# Designing a minibinder against a metal-sensitive transcriptional repressor

The site on this Pseudomonadota repressor posed a problem of mixed chemistry. Its largely helical surface set leucine, isoleucine and valine among charged and polar groups, so a binder had to cover hydrophobic patches without stranding their neighbours away from water.

Target sequence: MTSSRKCEFCAASDEAANNVDARDERRVVQPRKKALLNRLSRINGQVNGIAQMIEQDRYCVDILNQISAARSALNAVANQLLADHTNGCVRKAVLEDGGEEAIAELLQVIQRMR

Starting binder, 66 residues: SWIADILADFLINLLQDAEEGDDEESKKGVKKAVKLLMKALGDNAPEVLEAIEEKDPKAAEKVKSL

The predicted pose of the binder on its target:
């Protein structure tokens, strides 16, 4: 039950959480929370801009270029989250107990993100 | 790819942690984890090894030796 899914670097959020939802959602402390949220705020603006271009009947290639930019921005957020997870949770699990479950989970995520 | 860069950084840092510790059990655990990850990567392993080699050729040699 105390599997490698429980990230000690991030587990403080679960231990500090007083609000227990009926859903079994995993929660972690995000090391770069503010920066990640700022990036997502900018991406939200990019998505709104795309919606406006569609409403204005803008040329499709111009819209597709903006979609490509928004995708790249989301990939940067995913990059940071994955880097933080590997250097935090996965690294700690490997050093403590070999990390077999954490590595398996990591590989599943990576295969899906390819 | 950015995924290969992340895995390369992870492996380099893990190997550095093992070197800084004198604990043989920790070194054994790290070697086992590196072997597991590289084996599971399969066809993607060469891309990750190339990324390691660009970043830390010494670490790349350690991975190849496993």
């Amino acid at each position: 039950m105390t599997s490698s899914r429980k990230c000690e670097f991030c587990a403080a959020s679960d231990e500090a959480a007083n609000n227990v939802d009926a859903r079994d959602e995993r929660r972690v402390v995000q090391p770069r929370k503010k920066a990640l949220l700022n990036r997502l705020s900018r991406i939200n603006g990019q998505v709104n801009g795309i919606a406006q271009m569609i409403e204005q009947d803008r040329y499709c290639v111009d819209i597709l270029n903006q979609i490509s930019a928004a995708r790249s921005a989301l990939n940067a957020v995913a990059n940071q989250l994955l880097a933080d997870h590997t250097n935090g949770c996965v690294r700690k699990a490997v050093l403590e107990d070999g990390g077999e479950e954490a590595i398996a989970e990591l590989l599943q995520v990576i295969q899906r993100m390819r | 790819s950015w995924i290969a860069d992340i895995l390369a950084d992870f492996l380099i840092n893990l190997l550095q942690d093992a070197e800084e510790g004198d604990d043989e059990e920790s070194k054994k655990g790290v070697k086992k984890a590196v072997k597991l990850l590289m084996k599971a990567l399969g066809d993607n392993a060469p891309e990750v090894l190339e990324a390691i080699e660009e970043k830390d050729p010494k670490a790349a040699e350690k991975v190849k030796s496993l």

The starting design met the target through helices 1 and 2. Each trial edited the binder and was compared with the incumbent, the best design up to that point. All structures and binding effects here were computed, and only experiments could confirm them.

## 1. Phe10His/Ala33Met/Ala40Ser

Phe10His/Ala33Met/Ala40Ser was predicted to weaken binding, and the variant could not be placed reliably. In helix 1, Phe10 had rested on target Thr86, Val90 and Arg91. In helix 2, Ala33 had met target Val94, while Ala40 grazed Leu107. Added polarity at 10 and 40, or crowding by methionine, may have spoiled this largely hydrophobic fit.

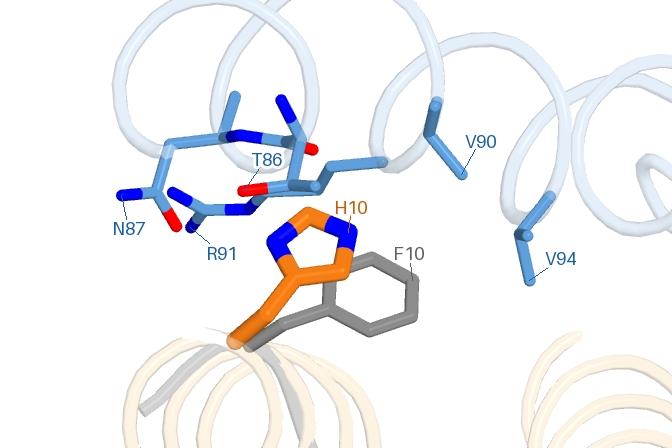
Phe10His laid onto the earlier pose near target Thr86, Val90 and Arg91, with the old side chain gray, the new one orange and target residues blue. Throughout, dashed lines are the polar contacts of just the one model drawn; only those that persist from model to model count as bonds in the text.

## 2. Lys32Asn/Leu41Ala/Asn44Lys

Lys32Asn/Leu41Ala/Asn44Lys ranked lower, with its binding mode uncertain. The edits removed the helix 2 charge that paired with target Glu100, shortened a leucine lying against target Leu107, and put a positive charge in helix 3 near target Arg114. Any of these could have contributed.

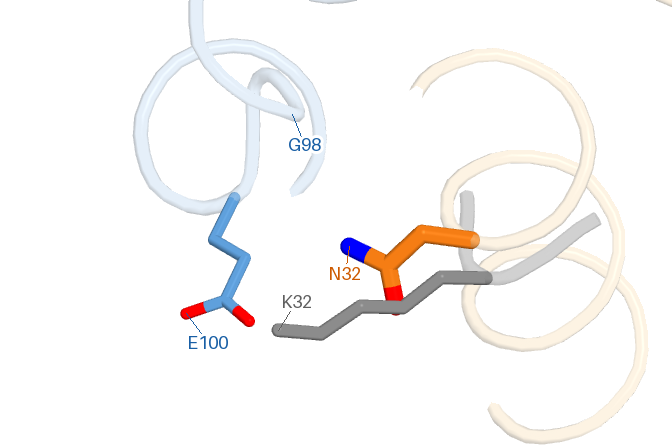
Lys32Asn near target Gly98 and Glu100.

## 3. Lys32Arg/Leu37Ile

Lys32Arg/Leu37Ile left predicted binding about the same, and the incumbent stayed. Arginine preserved the salt bridge to target Glu100. Isoleucine, in helix 2, kept the leucine's contact with target Ile103 but lost Leu107. Retaining charge at one position and hydrophobicity at the other seemed to suffice.

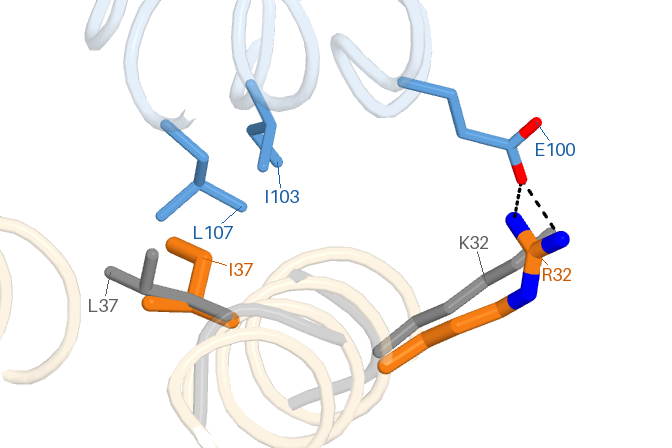
Leu37Ile and Lys32Arg beside target Glu100, Ile103 and Leu107.

## 4. Gly29His/Val63Ile

Gly29His/Val63Ile was predicted to bind far more tightly and became the incumbent. Gly29 in helix 2 had only brushed target Val94. Histidine hydrogen-bonded to the backbone of target Leu95 and Glu96 and lay against the loop residues Asp97 and Gly98. Binder Leu14 also gained contact with target Arg91.

Helix ends often expose backbone groups that a polar ring can satisfy. Since position 63 in helix 4 made no lasting target contact with either side chain, histidine was the likelier cause, though it was not tested alone.

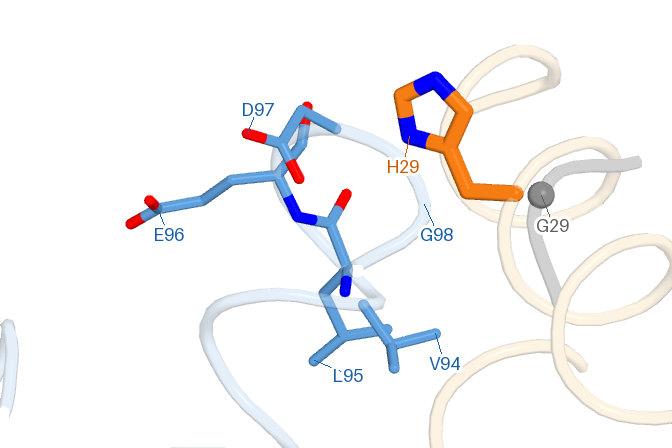
Gly29His beside target Leu95, Glu96, Asp97 and Gly98.

## 5. Trp2Leu/Ile3Leu/Ser26Trp

Trp2Leu/Ile3Leu/Ser26Trp was predicted to impair binding severely, leaving no dependable model of the complex. At the start of helix 1, Trp2 had covered target Ala78, Asn79 and Met113, and Ile3 had met Ile110. Ser26 in helix 2 had hydrogen-bonded to the backbone of target Leu95. A bulky tryptophan there might have crowded the interface, but the effects could not be separated.

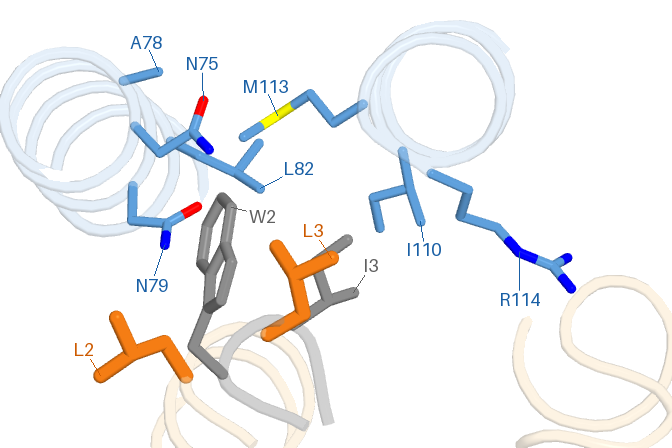
Trp2Leu and Ile3Leu near target Ala78, Asn79, Ile110 and Met113.

## 6. Phe10Leu/Ser26Ile/Ala45Gly

Phe10Leu/Ser26Ile/Ala45Gly was expected to enhance affinity, and all three edits were carried forward. Leu10 retained target Thr86 and Arg91 but lost Val90 in this model. Ile26 gave up the serine's hydrogen bond and only skimmed target Leu95, while position 45 in helix 3 still had no steady contact.

Elsewhere, binder Ile6 reached target Thr86 and binder Asn13 reached Arg91. The smaller leucine may have let helix 1 settle more snugly, although no edit was isolated.

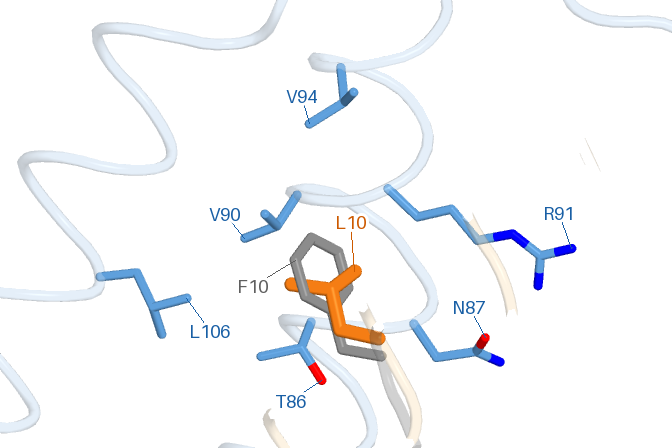
Phe10Leu among target Thr86, Val90 and Arg91.

## 7. Leu36Arg

Leu36Arg made little difference to predicted affinity and was not retained. In helix 2, leucine had touched target Glu100 and Ile103. Arginine lost Ile103 but stayed against Glu100 and hydrogen-bonded to its backbone, apparently an even exchange of hydrophobic for polar contact.

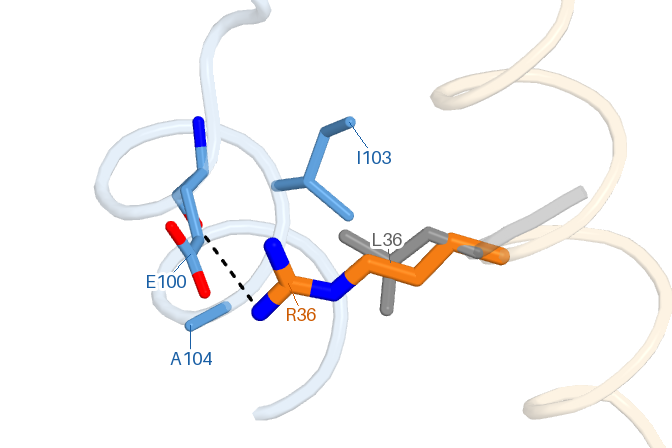
Leu36Arg near target Glu100 and Ile103.

## 8. Ile6Gln/Lys32Gln

Ile6Gln/Lys32Gln was predicted to bind more weakly. In helix 1, Gln6 kept target Leu82 and Ala83 but gave up Asn79 and Thr86, and binder Trp2 lost target Ala78. Neutral Gln32 no longer engaged target Glu100. The missing salt bridge and the looser packing were both plausible costs.

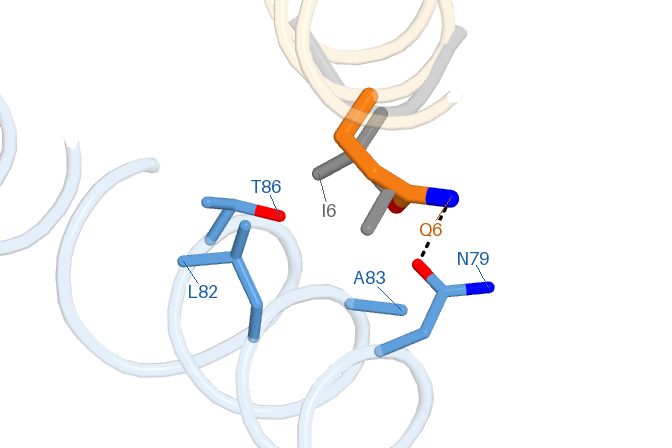
Ile6Gln beside target Asn79, Leu82, Ala83 and Thr86.

## 9. Leu10Val/Lys32Glu

Leu10Val/Lys32Glu was expected to reduce affinity. The shorter valine touched target Thr86 but no longer Arg91. Glu32 replaced an attraction to target Glu100 with a like charge and lost the contact. Binder Leu14 picked up target Leu95, which apparently did not compensate.

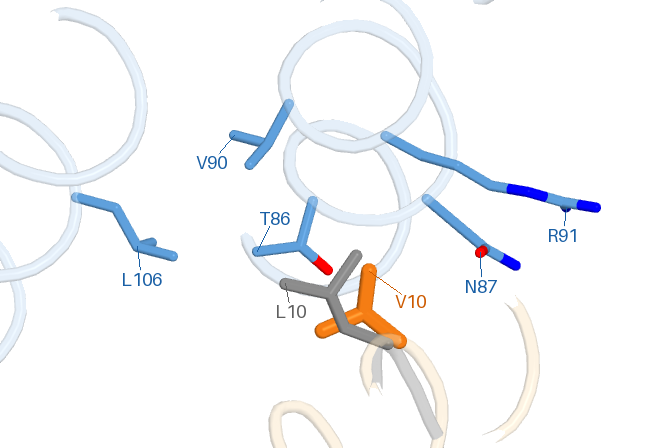
Leu10Val near target Thr86, Val90 and Arg91.

## 10. Leu37Lys/Leu41Ile/Glu47Pro

Leu37Lys/Leu41Ile/Glu47Pro ranked far lower, and its position on the target was unresolved. Leu37 had lain against target Leu107, which Leu41 touched only lightly, and Glu47 had made no lasting contact. Lysine may have brought an unpaired charge to a hydrophobic patch, or proline may have disturbed helix 3.

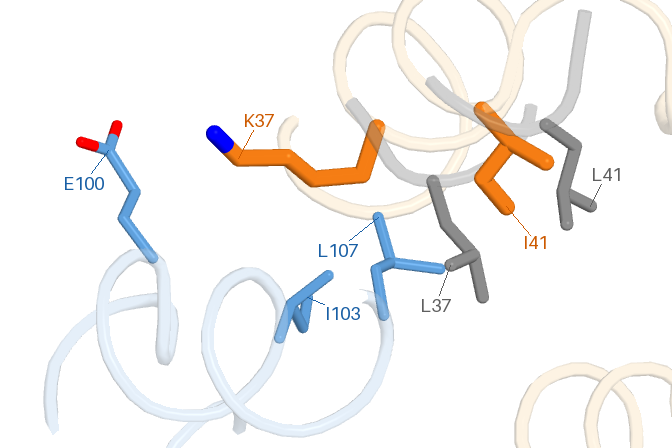
Leu37Lys and Leu41Ile near target Ile103 and Leu107.

## 11. Trp2Ala

Trp2Ala was predicted to strengthen binding and became the incumbent. Tryptophan had spread across target Ala78, Asn79, Leu82 and Met113, whereas alanine only brushed Asn79. The contacts did not explain the gain. The large ring may have fitted awkwardly, or alanine may have suited the start of the helix, but either way touching more of the target brought no predicted advantage.

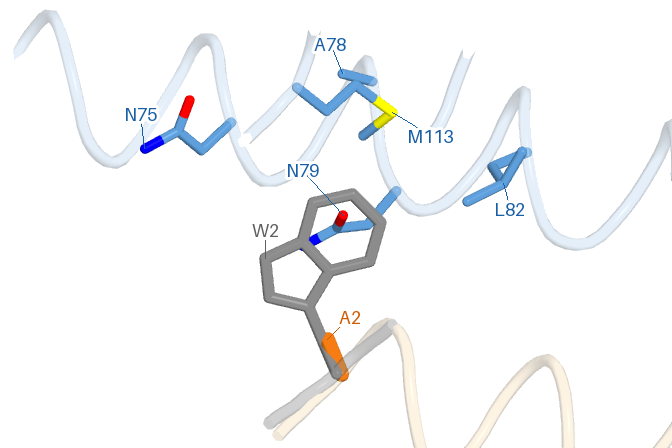
Trp2Ala near target Ala78, Asn79, Leu82 and Met113.

## 12. Leu7Ile/Asp17Ile

Leu7Ile/Asp17Ile was predicted to impair binding. Both edits lay in helix 1. Position 7 still met target Ile110 and position 17 still met Leu95, but the salt bridge to target Arg91 vanished. Binder Asn13 also lost its hydrogen bond to target Asn87 and its contact with Arg91.

Binder Leu14, Leu37 and Leu41 gained packing against target Leu95, Ile103 and Leu107, respectively. The lost polar interactions probably outweighed these additions.

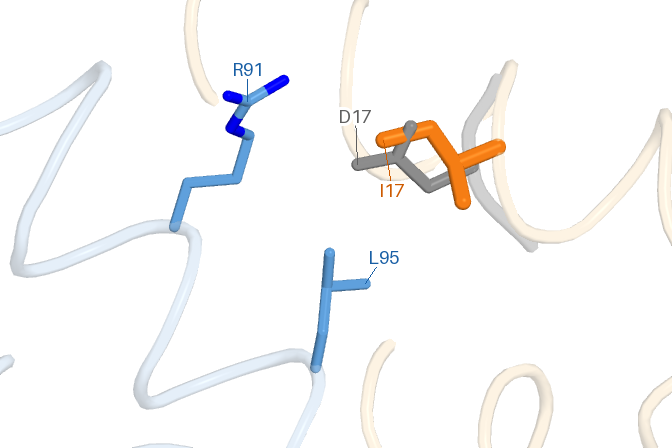
Asp17Ile beside target Arg91 and Leu95.

## 13. Ala2Arg/Leu36Asn

Ala2Arg/Leu36Asn ranked about level with the incumbent, which was kept. Arg2 made fuller contact with target Asn79, while Asn36 left target Ile103 and scarcely reached Glu100. Binder Leu37 took up Ile103, and binder Leu10 lost target Thr86. Both edited positions appeared tolerant, although opposing effects could have cancelled.

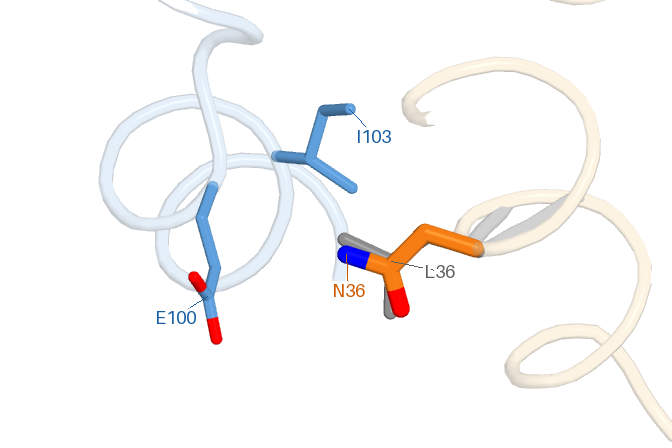
Leu36Asn near target Glu100 and Ile103.

## 14. Ile6Thr

With Ile6Thr, predicted binding was essentially unchanged, so isoleucine stayed. Threonine, also branched but smaller and more polar, held target Ala83 and Thr86 while releasing Asn79 and Leu82. A new backbone hydrogen bond between binder Leu10 and target Asn87, together with contact between binder Leu14 and target Leu95, may have made up the difference.

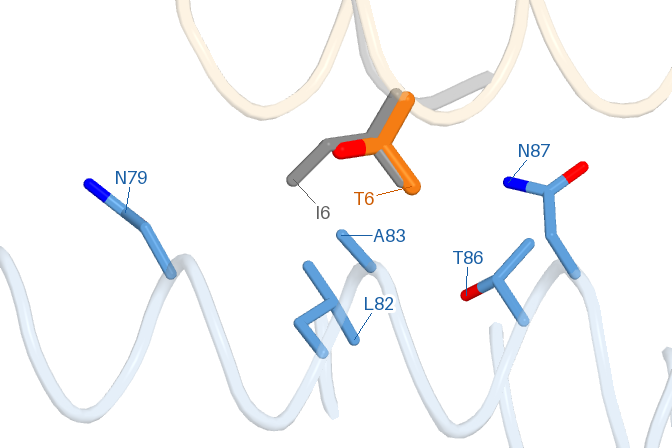
Ile6Thr near target Asn79, Leu82, Ala83 and Thr86.

## 15. Asp17Leu/Leu36Lys/Leu37Ala

Asp17Leu/Leu36Lys/Leu37Ala was predicted to weaken binding greatly, and no trustworthy arrangement emerged. The edits removed the charge paired with target Arg91 and the leucines covering target Ile103 and Leu107. Because position 36 had tolerated arginine, positions 17 and 37 were the stronger suspects.

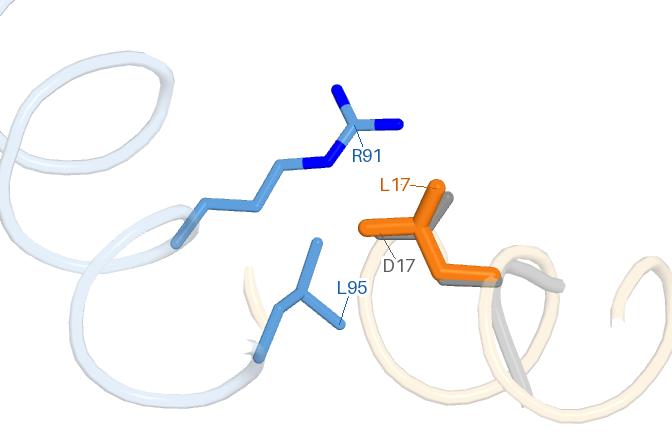
Asp17Leu laid onto the earlier pose beside target Arg91 and Leu95.

## 16. Leu10Val/Leu14Glu

Leu10Val/Leu14Glu was expected to reduce affinity sharply, and the binder could not be located with confidence. In the incumbent, Leu10 had covered target Thr86, Val90 and Arg91, and Leu14, a turn further along helix 1, had covered Arg91 and Val94. Valine probably filled its space poorly, while burying glutamate against Val94 may have cost more than the nearby arginine could repay.

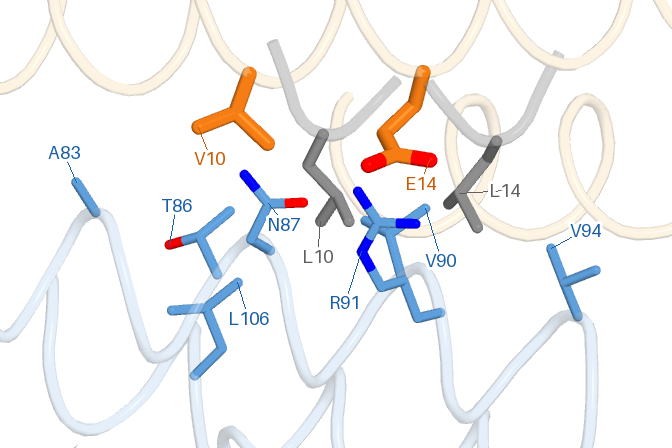
Leu10Val and Leu14Glu near target Thr86, Val90, Arg91 and Val94.

## What the target wanted

The best design came from trial 11 and carried Trp2Ala/Phe10Leu/Ser26Ile/Gly29His/Ala45Gly/Val63Ile. It was predicted to bind far more tightly than the starting design, with a confidently modelled interface.

Final binder: SAIADILADLLINLLQDAEEGDDEEIKKHVKKAVKLLMKALGDNGPEVLEAIEEKDPKAAEKIKSL

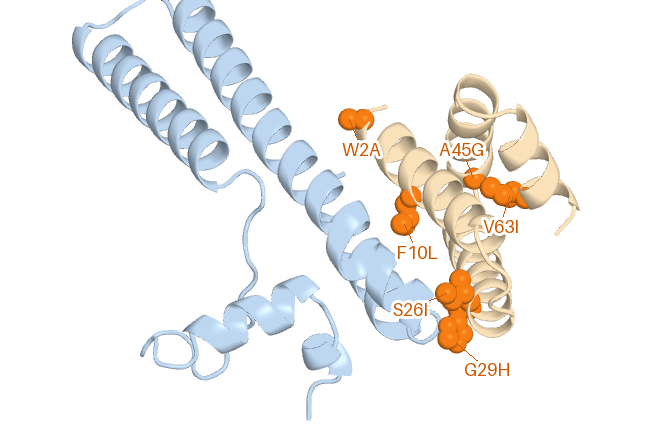
The final complex, with the target pale blue, the binder pale orange and side chains that differ from the start shown as orange spheres.

The predictions favored a hydrophobic face spanning two binder helices. On helix 1, Ile3 and Leu7 met target Ile110, Ile6 covered Leu82 and Ala83, and Leu10 and Leu14 lay along Thr86, Val90, Arg91 and Val94. On helix 2, Ala33 met target Val94, while Leu37 and Ala40 met Leu107. Medium aliphatic side chains suited positions 10, 14 and 37, and alanine was preferred to tryptophan at 2. Position 6 accepted threonine, and 36 accepted polar replacements.

Around that face, the predictions favored specific polar partners: Asp17 for target Arg91, Asn13 for target Asn87, and His29 for the backbone at target Leu95 and Glu96. Lysine or arginine at 32 also seemed useful near target Glu100, although that salt bridge was not among the final model's contacts.

The changes to avoid, all inferred from combined edits, were removing the charge at 17 or 32, placing valine or histidine at 10, introducing charge at 14 or 37, and trimming 37 to alanine.